Side-chain changes in a minibinder against the thioesterase YigI

The target is the medium/long-chain acyl-CoA thioesterase YigI from Pseudomonadota.

Target sequence: MSVFEPRDPDWEARVRASFGRQPFMEHLGARIVHLAPGEVDLAMAHQPALTQQHGFFHAGSTASIADSAAGYAALSLYPPGTGVLTTEYKINLLNPARGDQLVARGRVIKPGRTLTICRADVFGLDDARETHVATALFSMICLEGMAD

Starting minibinder sequence: HSLAELSEEDKKIAAIFIALAEKFAKKHADDPEKKAAYEEAIESLKSLEGPALMIALFESYADFVEFDGPLDEDIDDLIDDFVAKYFKEVFLNQ

The predicted pose of the binder on its target:
Amino acid sequence: MSVFEPRDPDWEARVRASFGRQPFMEHLGARIVHLAPGEVDLAMAHQPALTQQHGFFHAGSTASIADSAAGYAALSLYPPGTGVLTTEYKINLLNPARGDQLVARGRVIKPGRTLTICRADVFGLDDARETHVATALFSMICLEGMAD
Amino acid sequence: HSLAELSEEDKKIAAIFIALAEKFAKKHADDPEKKAAYEEAIESLKSLEGPALMIALFESYADFVEFDGPLDEDIDDLIDDFVAKYFKEVFLNQ
Repeated sequence: MSVFEPRDPDWEARVRASFGRQPFMEHLGARIVHLAPGEVDLAMAHQPALTQQHGFFHAGSTASIADSAAGYAALSLYPPGTGVLTTEYKINLLNPARGDQLVARGRVIKPGRTLTICRADVFGLDDARETHVATALFSMICLEGMAD
Repeated sequence: HSLAELSEEDKKIAAIFIALAEKFAKKHADDPEKKAAYEEAIESLKSLEGPALMIALFESYADFVEFDGPLDEDIDDLIDDFVAKYFKEVFLNQ
């Protein structure tokens, strides 16, 4: 159960609407597969446009869904009329990015009024198997006057 | 707040974070990776200024939270209030 309280009573609709407007998520074929306060999972099916030359998911596509999962996890806790911006992150690529899809699991680990620390873990799925592809730590900023 | 005032404030926060990092490095004496991360943070917080110090503050805070959280609320409030002032001056003052 999520231990965080959202500061926008419409947080879920807000996150879904923002995600639906992001052309890059559409380009990746990403979809929300889990959503709770401070928790966002994004799934992205394997396709040639997202791969590097050996057929694994490109590290850039892996990092992209990690960033968006972490960002929307943070946004889910922000007050109305604000937006989210990534200011820095580090990512560790643990295994080759194989699978029929990647799932990025974004989690707030420390909320704040302005600074939010999030983790994202990316898994490659083949049937019911999970391979831990990446782990990342993000610093997110809540921006007033910049609605998402 | 002026950039000069923010520059004085970041040095005060850095001193607090150095003390925390020294404490946590000792706590993790048997974990070379965490100890090395905190020792690197101490070096950065002592030697950097301006935007580079800002990055070092963010990285140090993220490590504190990940490895040694939860922190005292006054530490969380300190960095949060500073970040709010800093990014208002840099990103939203256009």

All structures and binding outcomes here are computed predictions, and none has been measured.

Trial 1 takes the starting design as the reference and makes two changes to the binder, D to W at position 76 and F to T at position 87, both in helix 4. D76 forms a salt bridge with target K110, and F87 rests against target T87 and I141. The result is a predicted loss. The variant cannot be placed reliably on the target, so the cost may lie in the missing charge pair, the missing ring, or both.

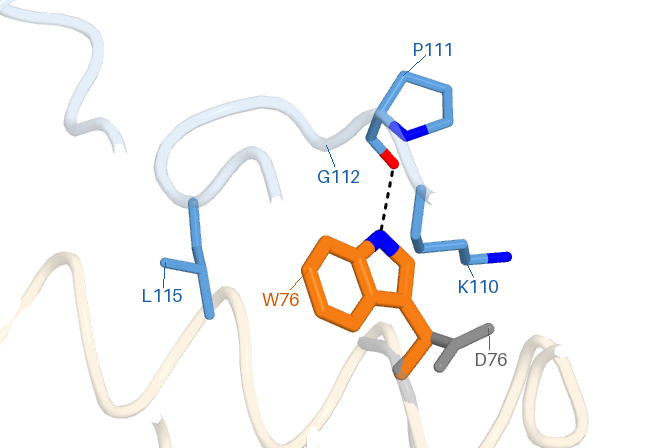
D to W at position 76 beside target K110 and L115, with the old side chain gray, the new one orange and target residues blue. The close-ups each come from a single predicted structure, whose polar contacts are dashed; the text follows the consensus of the predictions, so the two can differ.

Trial 2 changes D to Y at both position 63, in helix 3, and position 80, in helix 4. D63 pairs with target K90, while D80 hydrogen-bonds to the backbone of target R113, T114 and L115 and forms a salt bridge with R113. Predicted affinity decreases, and no dependable binding arrangement emerges. A carboxylate suits backbone NH groups, and a bulky, neutral tyrosine is plausibly a poor substitute, though the two changes are not separated.

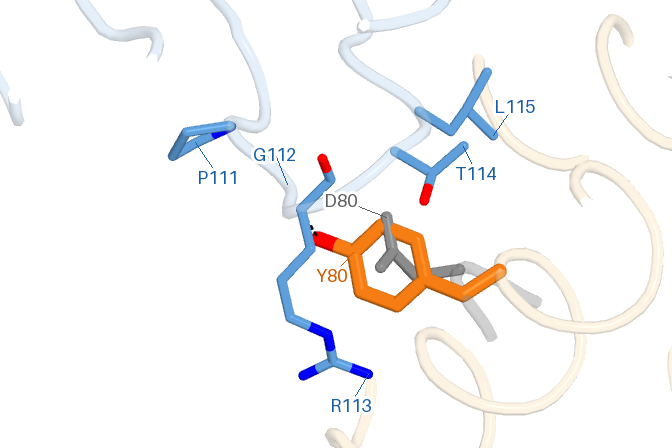
D to Y at position 80, with target residues P111 through L115.

Trial 3 combines Y to M at position 61 with D to Q at position 80. Y61, in helix 3, lies against target L115 and I117, and D80 holds the backbone around target T114. The calculation disfavors the pair and leaves the binder's placement uncertain. Losing either the broad aromatic surface or the negative charge could be responsible.

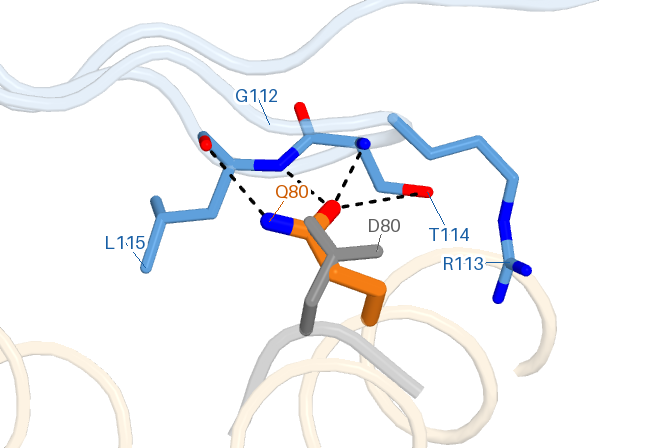
D to Q at position 80, with target G112, R113, T114 and L115.

Trial 4 makes a single change, D to A at position 63, where the aspartate pairs with target K90. It is predicted to be harmless but brings no gain, so the reference stays. A63 has no lasting contact with the target, which suggests that this salt bridge contributes little.

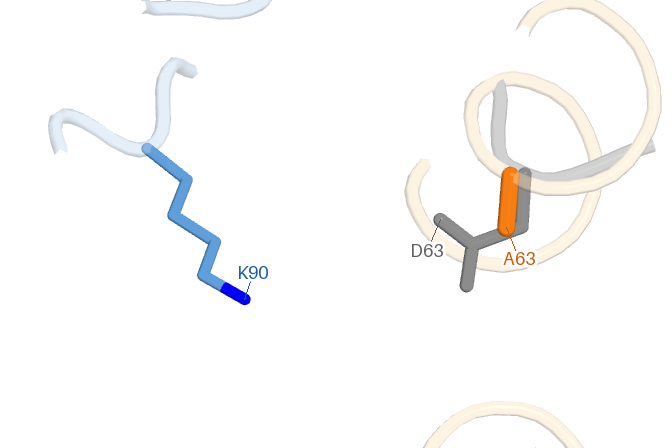
D to A at position 63, with target K90.

Trial 5 changes D to P at position 80 and F to L at position 87. The aspartate binds the target loop at R113 and T114, and the phenylalanine meets target T87 and I141. This variant is predicted to bind more weakly. Its modelled complex is too uncertain to read, but proline cannot replace the carboxylate's hydrogen bonds and may also distort helix 4. The leucine's share is unknown.

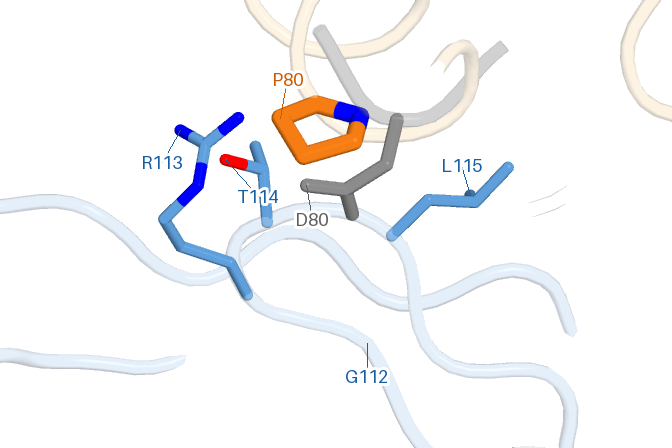
D to P at position 80, laid onto the earlier design's pose, with target G112 through L115.

Trial 6 brings two changes to helix 4, I to V at position 79 and L to W at position 92. I79 touches target L115, whereas L92 has no regular partner on the target. Together they are predicted to be harmful, and the binder finds no well-defined position. Valine may leave a gap beside target L115, or tryptophan may be hard to accommodate.

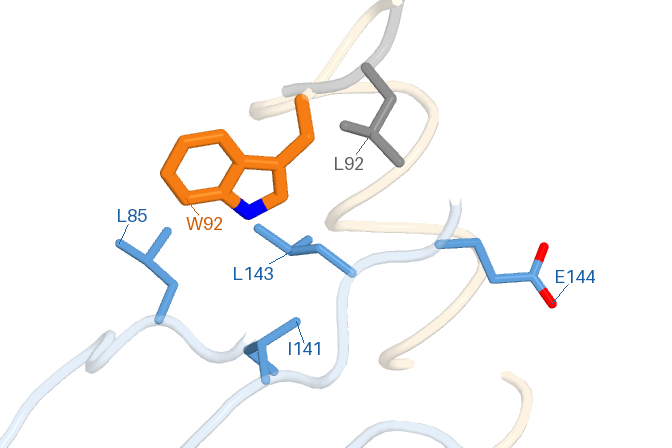
L to W at position 92, laid onto the earlier design's pose, with target L85, I141, L143 and E144.

Trial 7 changes A to G at position 84 and F to T at position 87. A84 sits against target T114, and F87 against target T87 and I141. A predicted loss follows, with no trustworthy structure to explain it. Both changes remove nonpolar surface and introduce residues less inclined to form a helix, which may be too much for this reference.

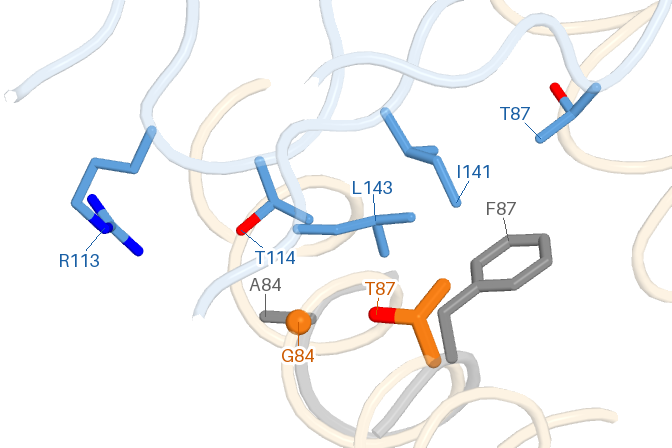
F to T at position 87 and A to G at position 84, with target T87, T114, I141 and L143.

Trial 8 changes D to S at position 63, the partner of target K90. Predicted affinity is about the same, and the starting design remains the reference. Serine, like alanine, makes no persistent contact, again implying that the charge here is dispensable.

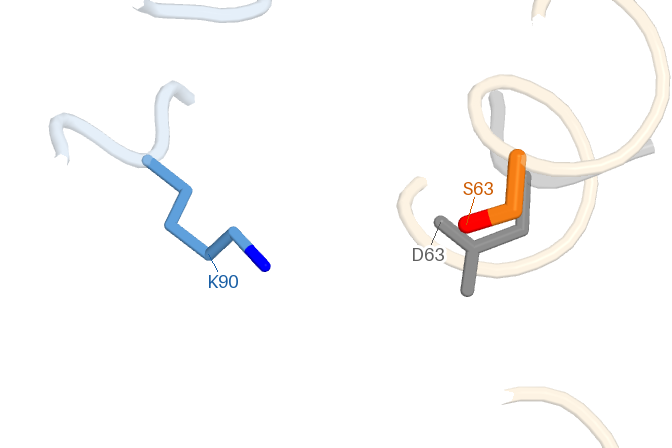
D to S at position 63, with target K90.

Trial 9 changes V to A at position 83, in helix 4, where the valine presses on target L115. The outcome is a large predicted gain, and this variant becomes the reference. A83 now lies against target T114. Farther away, binder E59 gains contact with target E88, and binder F91 with target L143. The branched valine probably holds the helix slightly off the target, while a methyl group lets it settle. Alanine's preference for helices may also help.

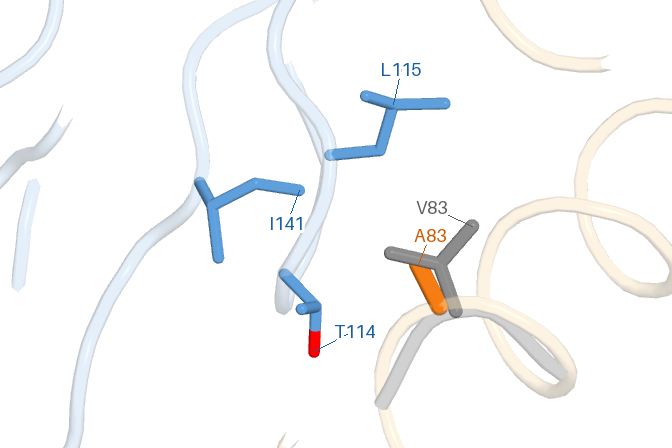
V to A at position 83, with target T114, L115 and I141.

Trial 10 changes E to S at position 59 and F to T at position 87. E59, in helix 3, touches the like-charged target E88, and F87 contacts target I141. Predicted affinity increases, and both changes are carried forward. S59 hydrogen-bonds to target K90, with a backbone hydrogen bond as well, and binder T87 meets target I141 and L143. Exchanging charge repulsion for hydrogen bonding is a likely benefit, although neither change is isolated. The same threonine appears in two earlier predicted losses, so its effect may depend on the surrounding sequence or be masked by the accompanying change.

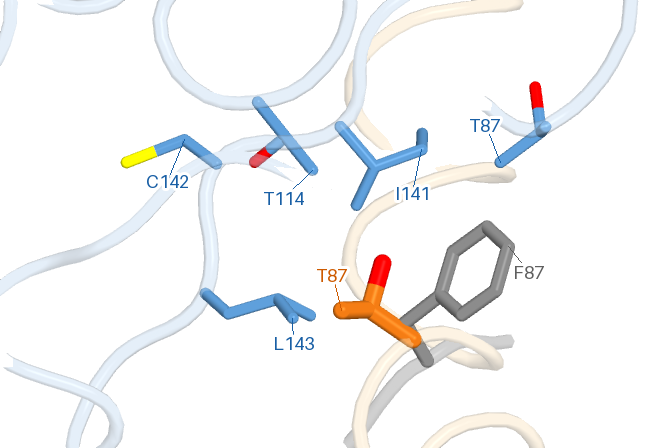
F to T at binder position 87, with target T87, I141 and L143.

Trial 11 changes D to A at position 10 and A to G at position 84. D10, in helix 1, has no consistent target contact, and A84 rests on target T114. The pair is favored by the calculation and enters the reference. G84 only grazes T114, A10 stays out of the interface, and binder F58 loses its contact with target I141. These contacts do not explain the gain.

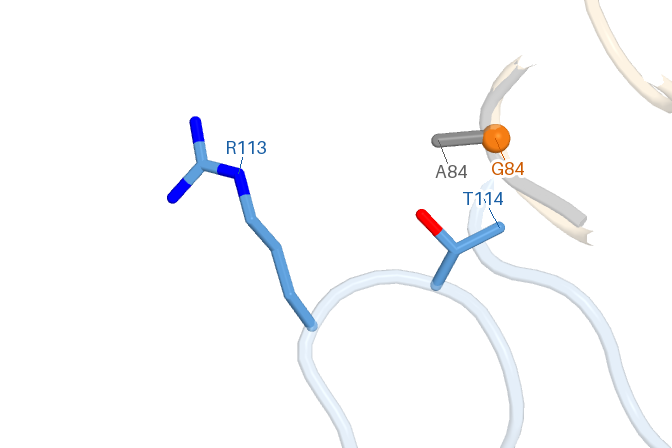
A to G at position 84, with target R113 and T114.

Trial 12 alters helix 3, with F to N at position 58 and E to Q at position 66. F58 leans on target L115, and E66 on target L137. Predicted affinity decreases sharply. Q66 keeps the L137 contact, but N58 merely brushes target T87, E88, L115 and S139. Binder S59 trades its hydrogen bonds with target K90 for bonding to E88, and binder D80 shifts its packing from target G112 to T114. Loss of the ring may let the binder slip, though a contribution from Q66 cannot be excluded.

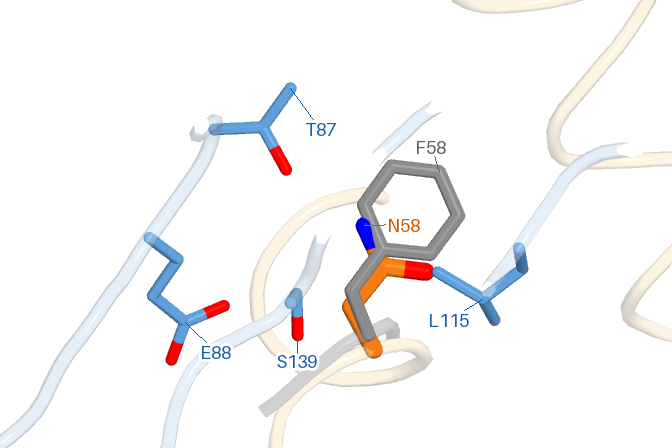
F to N at position 58, with target T87, E88, L115 and S139.

Trial 13 changes Y to G at position 61 and A to K at position 62. Y61 covers target L115 and I117, and A62 fits against target I117 and L137. The variant is predicted to bind far more weakly and has no reliable docked position. Glycine strips away a large side chain, while lysine brings length and charge to a nonpolar patch, and either could spoil the fit of helix 3 on the target's strands.

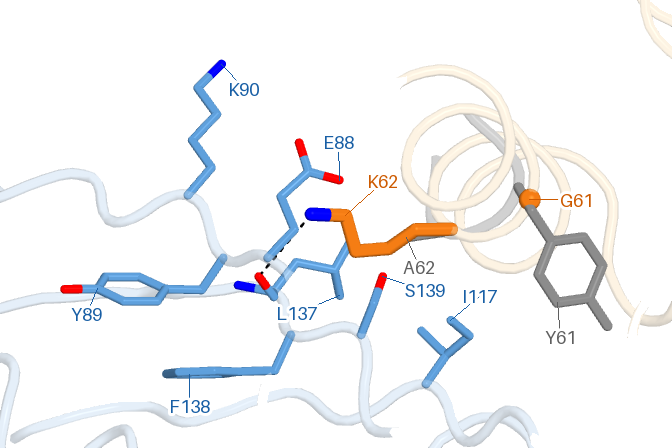
A to K at position 62 and Y to G at position 61, with target E88, K90, I117 and L137.

Trial 14 changes only D to S at position 80. In the current reference, D80 nestles against target G112 and R113 and hydrogen-bonds to the backbone of R113, T114 and L115. The predicted loss is large. S80 bonds to R113 alone, the backbone hydrogen bond between binder S59 and target K90 disappears, and binder D76 no longer packs against target K110. Serine, short and uncharged, seems unable to hold this whole stretch of backbone.

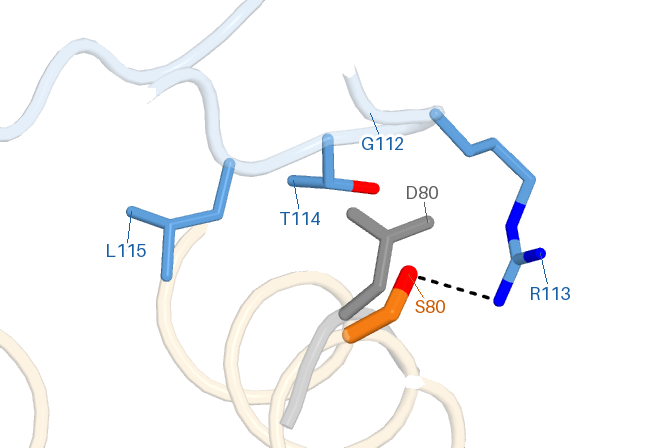
D to S at position 80, with target G112, R113, T114 and L115.

Trial 15 changes the same loop-binding residue, D to E at position 80. The calculation finds little difference, and the reference keeps its aspartate. E80 preserves the backbone hydrogen bonds and lies against target G112, R113 and T114, although binder D76 loses its packing with target K110. Set beside the serine result, this suggests that the carboxylate matters more than its exact reach.

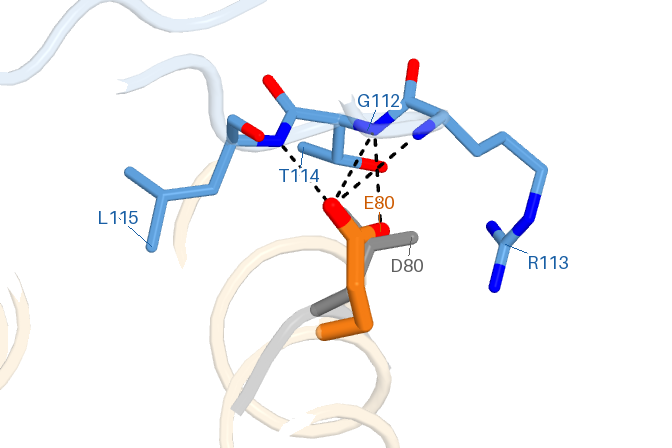
D to E at position 80, with target G112, R113, T114 and L115.

Trial 16 joins D to R at position 63 with D to S at position 80, replacing the partners of target K90 and of the backbone from target R113 to L115. The combination is predicted to be harmful. R63 puts a positive charge near K90, and S80 scarcely reaches R113 and T114. Binder S59 loses its hydrogen bonds to K90, and binder D76 its packing with target K110. The missing carboxylate at position 80 is a likely cause, but the contacts do not show why the loss is milder than with serine alone.

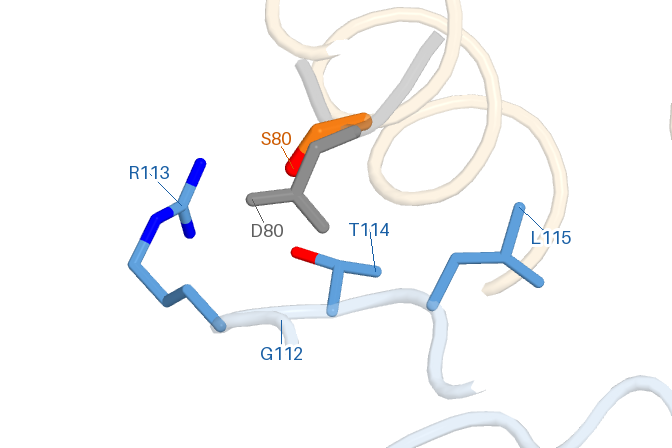
D to S at position 80, with target residues G112 through L115.

Trial 17 changes F to L at position 58, where the ring contacts target L115. The calculation strongly disfavors it. L58 lies against target E88 instead. Binder D76 loses its salt bridge and packing with target K110, which binder P70 now touches. Binder S59 loses the backbone hydrogen bond with target K90, while binder D80 gains contacts with target T114. Hydrophobicity alone appears insufficient, and the ring's size and shape may keep the binder in register.

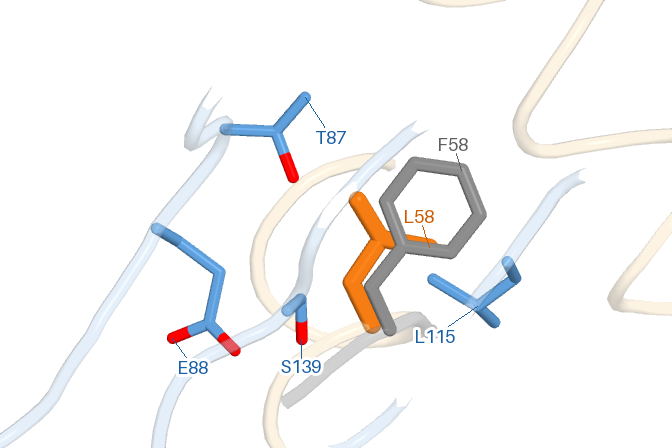
F to L at position 58, with target T87, E88, L115 and S139.

Trial 18 changes D to Y at position 80 and F to Q at position 91. D80 binds the backbone from target R113 to L115, and F91, in helix 4, covers target L85, I141 and L143. Predicted affinity decreases. Y80 rests on target G112, R113 and L115, with backbone hydrogen bonding only to T114. Q91 retains L143 and bonds to the backbone of target E144, but gives up L85 and I141. Binder I55, F58 and D77 gain contacts with target T87, S139 and R113, respectively, while binder D76 loses packing with target K110. The new interactions apparently do not repay the loss of the carboxylate and the nonpolar cover.

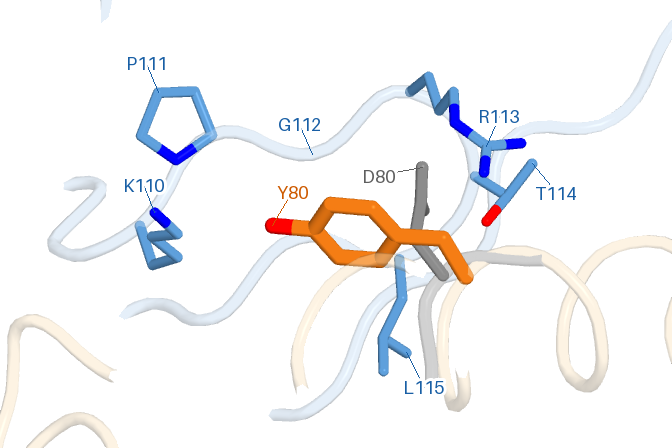
D to Y at position 80, with target residues K110 through L115.

The best design of the series is the reference set in trial 11, which is predicted to bind far more tightly than the start and has a confidently modelled interface. It carries D to A at position 10, E to S at position 59, V to A at position 83, A to G at position 84 and F to T at position 87.

Final sequence: HSLAELSEEAKKIAAIFIALAEKFAKKHADDPEKKAAYEEAIESLKSLEGPALMIALFSSYADFVEFDGPLDEDIDDLIDDFAGKYTKEVFLNQ

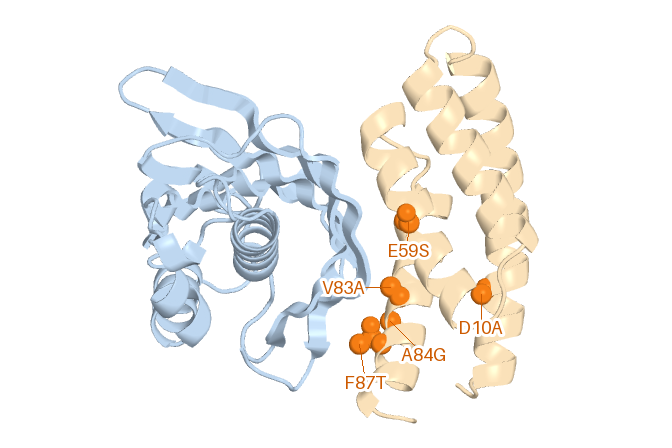
The whole final complex, with the target pale blue, the binder pale orange and the side chains that differ from the start as orange spheres.

The predictions favor a binder that lays helices 3 and 4 over YigI's nonpolar strand residues and offers a carboxylate, D or E at position 80, to the backbone of target R113 to L115. They favor F at position 58 against target L115, and the small A over V at position 83. These preferences rest on single changes.

Evidence from paired changes is less direct. It supports keeping binder Y61, a small A62 and I79 on the patch formed by target L115, I117 and L137, and binder F91 on target L85, I141 and L143. It also supports a small, neutral S59 near target E88 and K90 together with binder T87, and G84 together with A10. Position 63 tolerates A or S in the starting design, despite losing its salt bridge. The predictions argue against removing the carboxylate at position 80, replacing the ring at position 58 or restoring branched bulk at position 83, and, more tentatively, against placing like charges beside target E88 or K90.